# Reviewing a nanobody against Bacteroidota arginine–tRNA ligase

The nanobody covers a mostly helical face of arginine–tRNA ligase from Bacteroidota, together with the extended tail that ends the chain shown. All structures and outcomes here are computed, so every binding effect is a prediction rather than a measurement.

Target sequence: MAAKEKSLIKLLYDYPTTVELAAQNLSPAMIANYVYDLAKEFNQFYQEITILKEEDSGKRTFRLALSEFTGNTIKSAMALLGIEVPERM

Starting nanobody: QVQLQESGGGLVQAGGSLRLSCTVSGRTSDIIAMGWFRQAAGKGREFVAAMFWDGGSTYHTDSVKGRFTISKDSAKNTMYLQMNSLKPEDTAVYYCAHIFFLNLSTGELIVDNWGQGTQVTVSS

Predicted structure:
Amino acid sequence: MAAKEKSLIKLLYDYPTTVELAAQNLSPAMIANYVYDLAKEFNQFYQEITILKEEDSGKRTFRLALSEFTGNTIKSAMALLGIEVPERM
Amino acid sequence: QVQLQESGGGLVQAGGSLRLSCTVSGRTSDIIAMGWFRQAAGKGREFVAAMFWDGGSTYHTDSVKGRFTISKDSAKNTMYLQMNSLKPEDTAVYYCAHIFFLNLSTGELIVDNWGQGTQVTVSS
Repeated sequence: MAAKEKSLIKLLYDYPTTVELAAQNLSPAMIANYVYDLAKEFNQFYQEITILKEEDSGKRTFRLALSEFTGNTIKSAMALLGIEVPERM
Repeated sequence: QVQLQESGGGLVQAGGSLRLSCTVSGRTSDIIAMGWFRQAAGKGREFVAAMFWDGGSTYHTDSVKGRFTISKDSAKNTMYLQMNSLKPEDTAVYYCAHIFFLNLSTGELIVDNWGQGTQVTVSS
């Protein structure tokens, strides 16, 4: 598993705990910082890892699912901050 | 946060060219991706082009491929949209955007900051 892939997965894994801690501390800043870090990590992952050109169908499917899950996690975090809906290409 | 300012819009005849500029200020070390959107009168805002700020990968909607080119000058923190072979259908308000999340595999993106827009009018 690529290093950027592992880093992204770790950050996604931390989301429920981050939300729980932010609620306990009454700190929306924790959510804002998390979503910023997640977006930066995704950007590095996405530019370094070739999803649509990967010929191994198992790796391609997993990386596509990881990308979709990242987008969903970001949307969830932004909704907790009251921030509006994404655009489509 | 970043601040975005567009310039370069105007009136041009069909077949002509324009170059739009978007100057980025504020926390410019935090730029993830940038893009251009447009909104024609009575229509929804639609995606035109995007680029990752690091790495420089670029993407254009099908209706502008070969005619429009997104680019940047990192030293000036400025993004451009070179628009060639303009058609009346390209008439719209063009918006510069900071794209917080860009997934080219699914077509999903999240914009967290918009410019105020610049009018492009293409006459026949």

Numbering runs sequentially along each chain, without an antibody scheme. The binder's CDR1 lies by target Y36, CDR2 meets target Y46 and Q47, and CDR3 spans the helices and the target's E87–M89 tail. Each candidate is made from the incumbent, the best design so far, and compared with it.

## 1. N103→S + S105→V

Binder N103 rests on target F42, and binder S105 hydrogen-bonds to target Y46. Checked in silico, the pair looks like a downgrade and is dropped. S103 only grazes the target, while V105 trades the hydrogen bonds for contact with target L64 and S67, apparently too little compensation.

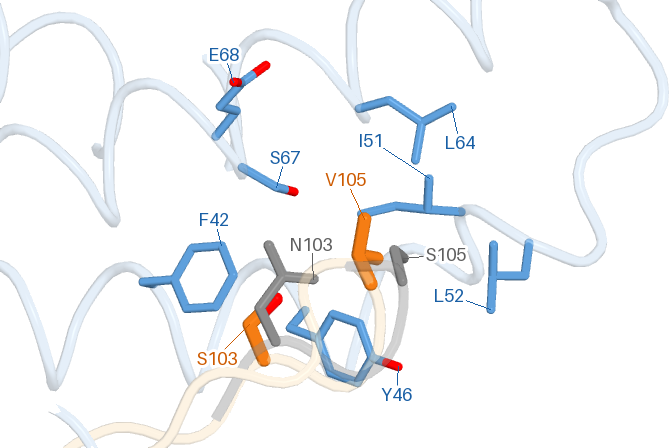
N103→S + S105→V near target F42, Y46, L64 and S67, with old side chains gray, new ones orange and target residues blue. Each close-up shows one of several predicted models, with close polar atoms joined by dashes; the description keeps to bonds found in a majority of the models.

## 2. D30→G + L104→N + L109→I

D30 hydrogen-bonds to target Y36, L104 lies against target Y46 and M89, and L109 pairs its backbone with target E87. When these substitutions enter the incumbent, predicted binding weakens. No reliable pose emerges, so contacts cannot identify the cause.

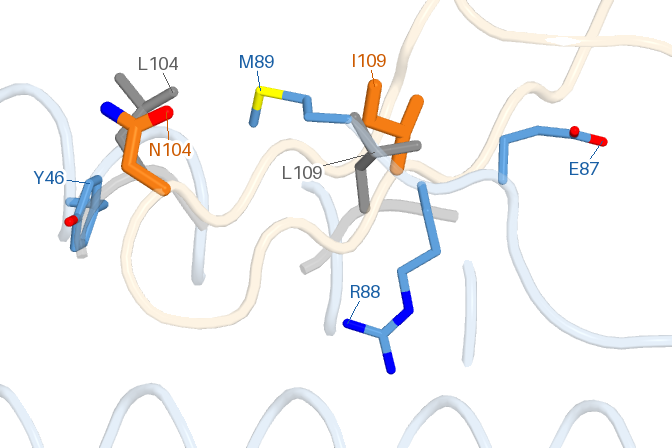
L104→N + L109→I beside target Y46, E87, R88 and M89.

## 3. F52→T + Y59→F + L109→K

F52 covers target N43, Y46 and Q47. Binder Y59 and L109 touch target M89, with L109 also holding target E87. Following these substitutions, the modeled complex shows essentially unchanged binding, and the incumbent stays.

F59 loses steady contact and K109 loses the backbone bond, but binder T52 and S57 gain hydrogen bonds to target Q47. Gains and losses may cancel.

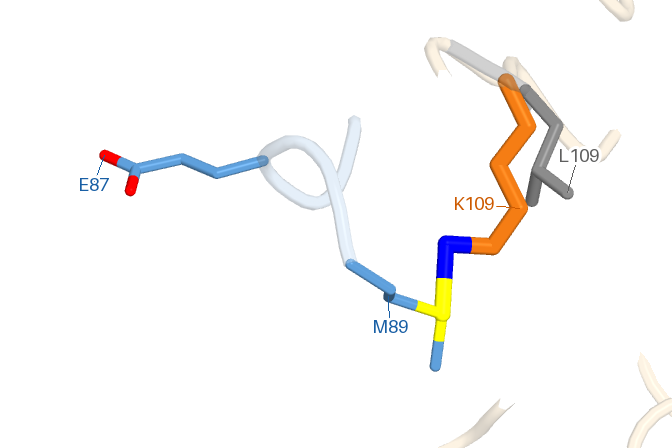
L109→K beside target E87 and M89.

## 4. F100→L + G107→Y

In CDR3, F100 sits against target V35, Y36, A39 and I74, while G107 pairs its backbone with target M89. The predicted interaction benefits greatly, and this candidate becomes the incumbent.

L100 reaches target M78 in place of I74. Y107 keeps the backbone bond and adds packing against target M89, and binder D112 replaces D30 as hydrogen-bond partner to target Y36. Leucine may fit this hydrophobic patch better than a rigid ring, but neither substitution is tested alone.

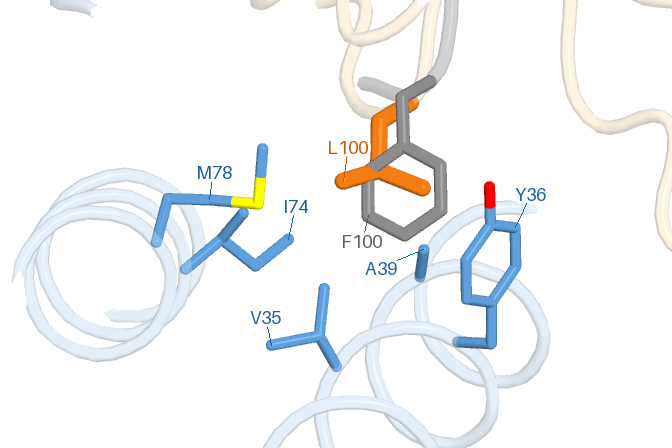
F100→L among target V35, Y36, A39, I74 and M78.

## 5. R27→L + S105→N + Y107→G

R27 skims target N33 and Y36, S105 has a backbone hydrogen bond with target Y46, and Y107 holds target M89. In silico, the set looks like an upgrade and is carried forward.

Binder L27 and S29 now lean on target Y36. N105 adds a hydrogen bond to target Y46 and reaches target L64. Better coverage of these tyrosines may explain the gain. The restored G107 keeps its backbone bond, so a ring there seems dispensable.

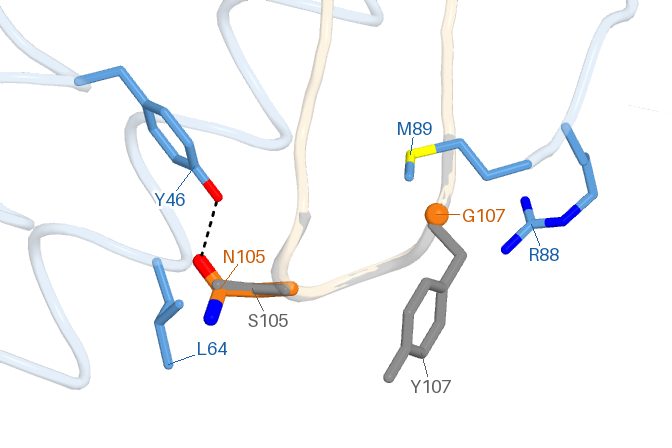
S105→N + Y107→G near target Y46, L64, R88 and M89.

## 6. L102→M + I110→L

L102 touches target M89, and I110 meets target I74, K75 and V85. With both CDR3 substitutions introduced, predicted binding improves, making this the incumbent.

L110 extends its contacts to target G71 and P86, whereas M102 makes only glancing contact. In the binder framework, F37 settles against target E87 and R45 forms a salt bridge with it, although binder N103 and N105 lose their bonds to target Y46. Leucine plausibly fills the space between helix and tail better, but its contribution is not isolated.

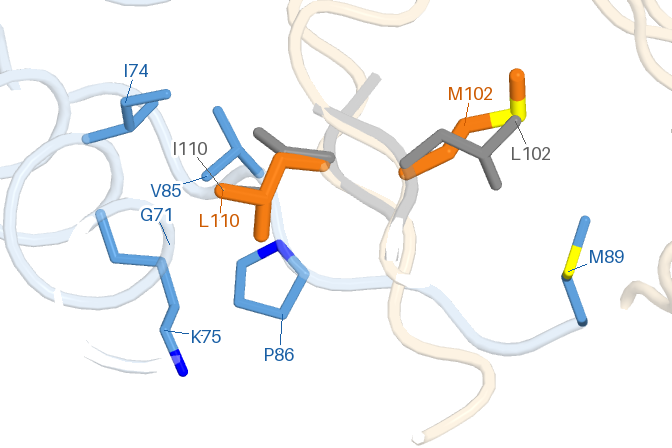
L102→M + I110→L with target G71, I74, K75, V85, P86 and M89.

## 7. F52→W + L109→K

F52 lies across target N43, Y46 and Q47. L109 runs along target E87–M89, sharing a backbone bond with E87. Following the substitutions, the modeled complex shows impaired binding.

W52 keeps its packing and hydrogen-bonds to target N43, but K109 disengages, and binder F37, R45 and F47 lose their tail contacts. A loosened tail is the likely cost. Candidate 3 may tolerate the same lysine because it has fewer framework contacts to lose and gains others elsewhere.

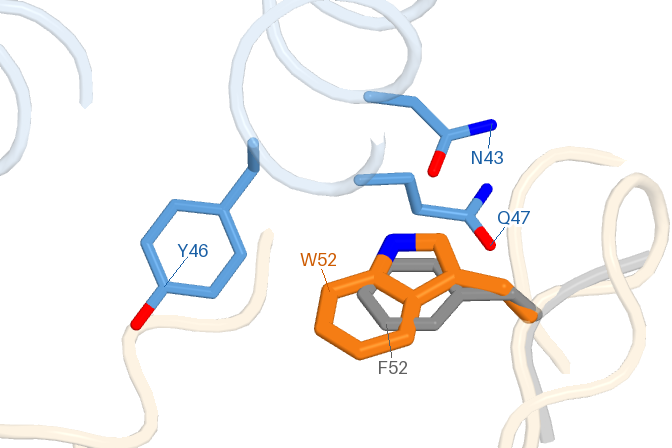
F52→W against target N43, Y46 and Q47.

## 8. N105→S + E108→D

N105 touches target L64, and E108 forms a salt bridge with target K75. The computed interaction is about the same, so neither substitution is kept. S105 makes little contact, while D108 pairs with target R88. Exchanging one salt bridge for another probably costs little.

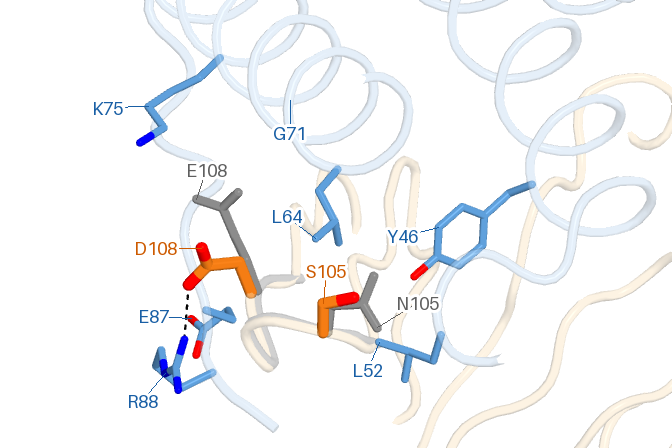
N105→S + E108→D near target Y46, L64, K75 and R88.

## 9. F52→W + E108→D + N113→H

F52 covers target N43, Y46 and Q47, E108 pairs with target K75, and N113 brushes target Y36. Checked computationally, the trio looks like a wash, and the incumbent stands.

W52 shifts from target Q47 toward F42, D108 again finds target R88, and H113 stays peripheral. The tolerance of tryptophan here points to L109→K as the likelier liability in candidate 7.

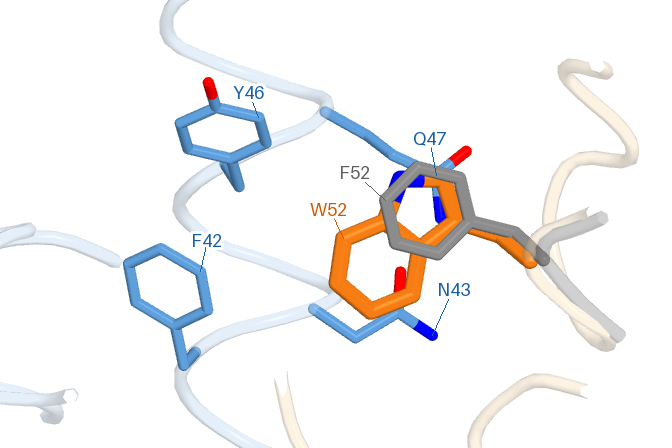
F52→W beside target F42, N43 and Y46.

## 10. L100→Y + N103→D + L110→V

L100 occupies the patch formed by target V35, Y36, A39 and M78. N103 skims target Y46, S67 and E68, and L110 bridges helix and tail around target I74 and V85. When the substitutions are introduced, predicted binding weakens sharply.

There is no dependable pose to inspect. Tyrosine may crowd its site, valine may underfill its own, and the added charge could also contribute.

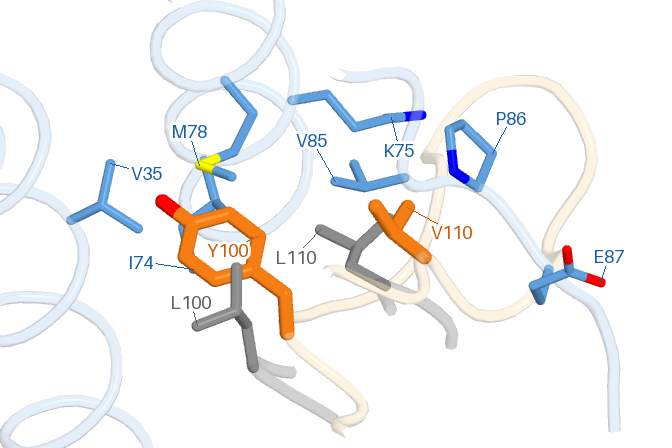
L100→Y + L110→V laid onto the incumbent's pose, near target V35, I74, M78 and V85.

## 11. L100→K + L110→S

The two leucines cover neighboring hydrophobic surfaces, including target V35 and M78 for L100 and target I74 and V85 for L110. Following their replacement, predicted binding is severely impaired. The complex has no trustworthy pose, but a charged group and a small hydroxyl would be expected to suit these surfaces poorly.

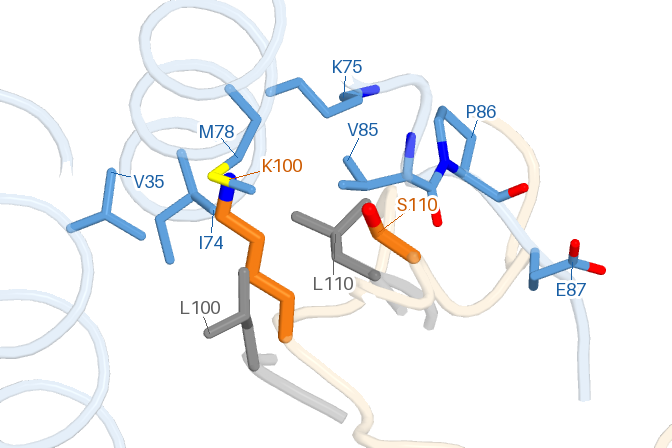
L100→K + L110→S overlaid on the incumbent's pose, near target V35, I74, M78 and V85.

## 12. S29→L + F101→R

S29 rests on target Y36, while F101 nestles among target F42, T70, G71 and I74. The predicted interaction suffers badly, and the binder's placement becomes uncertain. Putting arginine's charge into a largely nonpolar site is a plausible cause, though S29→L cannot be excluded.

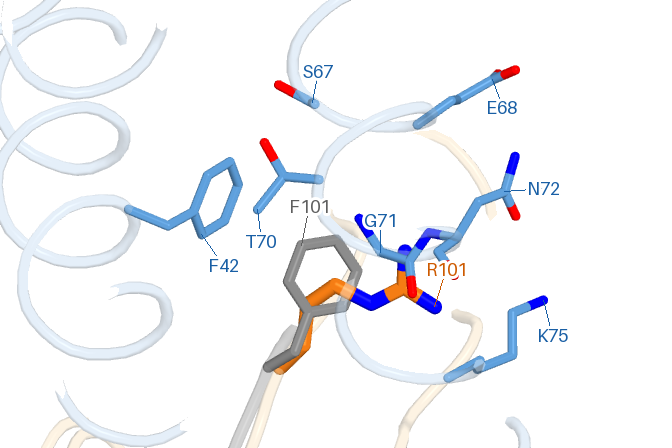
F101→R placed on the incumbent's pose, near target F42, T70 and G71.

## 13. F52→P + T106→S

F52 spans target N43, Y46 and Q47. T106 touches target E68 and has a backbone hydrogen bond with target R88. In silico, this looks like a draw and is not adopted.

P52 gives up most contact, while S106 keeps the backbone bond. Binder N105 regains a hydrogen bond to target Y46, perhaps offsetting the loss. As in candidate 3, an aromatic residue at binder position 52 seems optional.

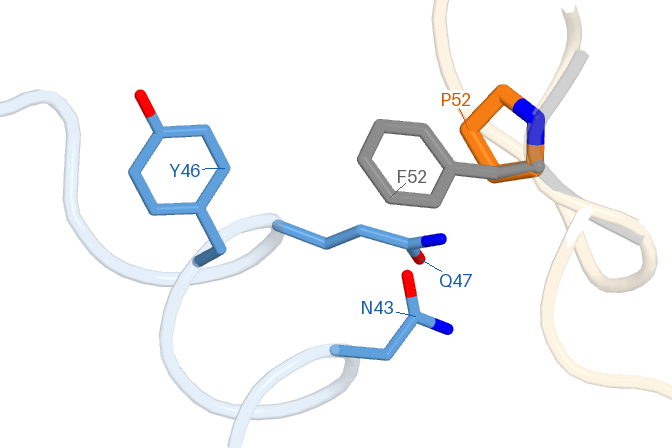
F52→P beside target N43, Y46 and Q47.

## 14. H98→V + L100→M

Both binder residues touch target Y36, and L100 also meets target V35, A39 and M78. With these substitutions in the incumbent, predicted binding is much weaker. No credible pose is available to explain why. Both replacements are nonpolar, which suggests that hydrophobicity alone is insufficient here and shape matters too.

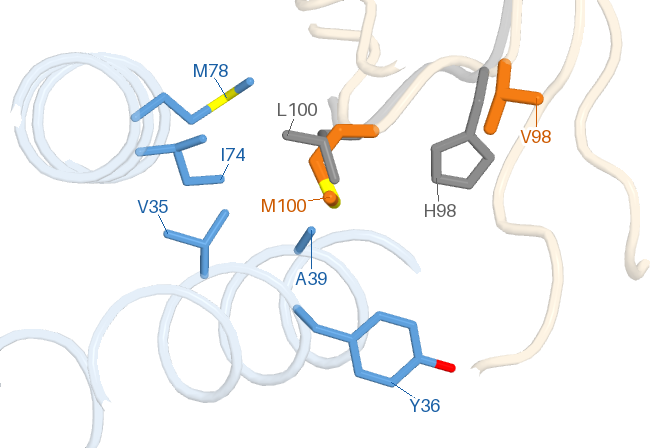
H98→V + L100→M near target V35, Y36, A39 and M78.

## 15. L110→S + N113→D

L110 contacts target G71, I74, K75, V85 and P86, whereas N113 only grazes target Y36. Following the substitutions, the modeled complex shows greatly impaired binding.

S110 touches only target M78, D113 remains marginal, and binder R45 loses its salt bridge to target E87. Losing the leucine's bulk between helix and tail is the likeliest cause, consistent with candidates 10 and 11.

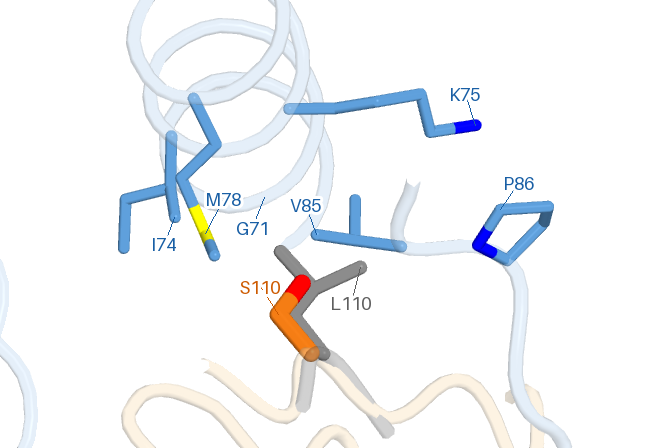
L110→S among target G71, I74, K75, M78, V85 and P86.

## 16. G55→D + M102→L + N105→A

G55 lightly contacts target Q47, M102 skims target F42, Y46 and M89, and N105 rests on target L64. The computed interaction suffers heavily.

D55 stays peripheral, L102 meets target M89, and A105 gains a backbone hydrogen bond with target Y46. Elsewhere, binder D54 loses its bond to target Q47, and binder H98 leaves target Y36. Adjacent aspartates might disturb CDR2, but these modest changes do not explain so large a drop.

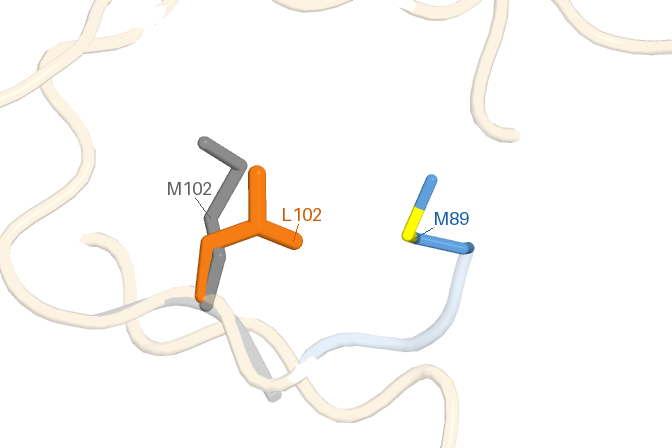
M102→L beside target M89.

## What this target wants from a binder

The best design is candidate 6, predicted to bind far better than the start and modeled with a confident interface. It carries R27→L + F100→L + L102→M + S105→N + I110→L.

Final nanobody: QVQLQESGGGLVQAGGSLRLSCTVSGLTSDIIAMGWFRQAAGKGREFVAAMFWDGGSTYHTDSVKGRFTISKDSAKNTMYLQMNSLKPEDTAVYYCAHILFMNLNTGELLVDNWGQGTQVTVSS

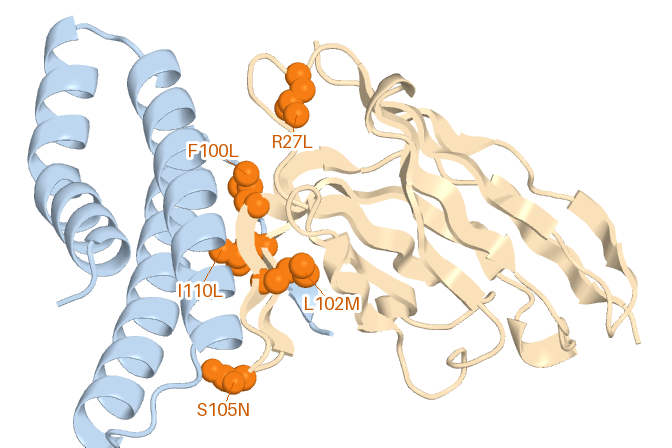
The final complex, with the target pale blue, the binder pale orange and side chains that differ from the start as orange spheres.

The predictions favor a closely fitted hydrophobic core in CDR3: leucine at 100 against target V35, Y36, A39 and M78, phenylalanine at 101 against target F42 and I74, and leucine at 110 between helix and tail. Every candidate that alters this completed trio fares far worse, although each carries more than one substitution.

Along the target's tail, the models favor keeping the backbone hydrogen bonds of binder G107, L109 and V111, with the L109 side chain and framework F37, R45 and F47 in support. Binder L27, H98 and D112 surround target Y36 with packing and a hydrogen bond. There is more freedom at binder position 52, and either acidic residue appears to serve at 108.

The predictions argue against charged or small polar side chains in the core, against lysine at 109 once the framework grips the tail, and against assuming that one hydrophobic residue can stand in for another at 100 or 110.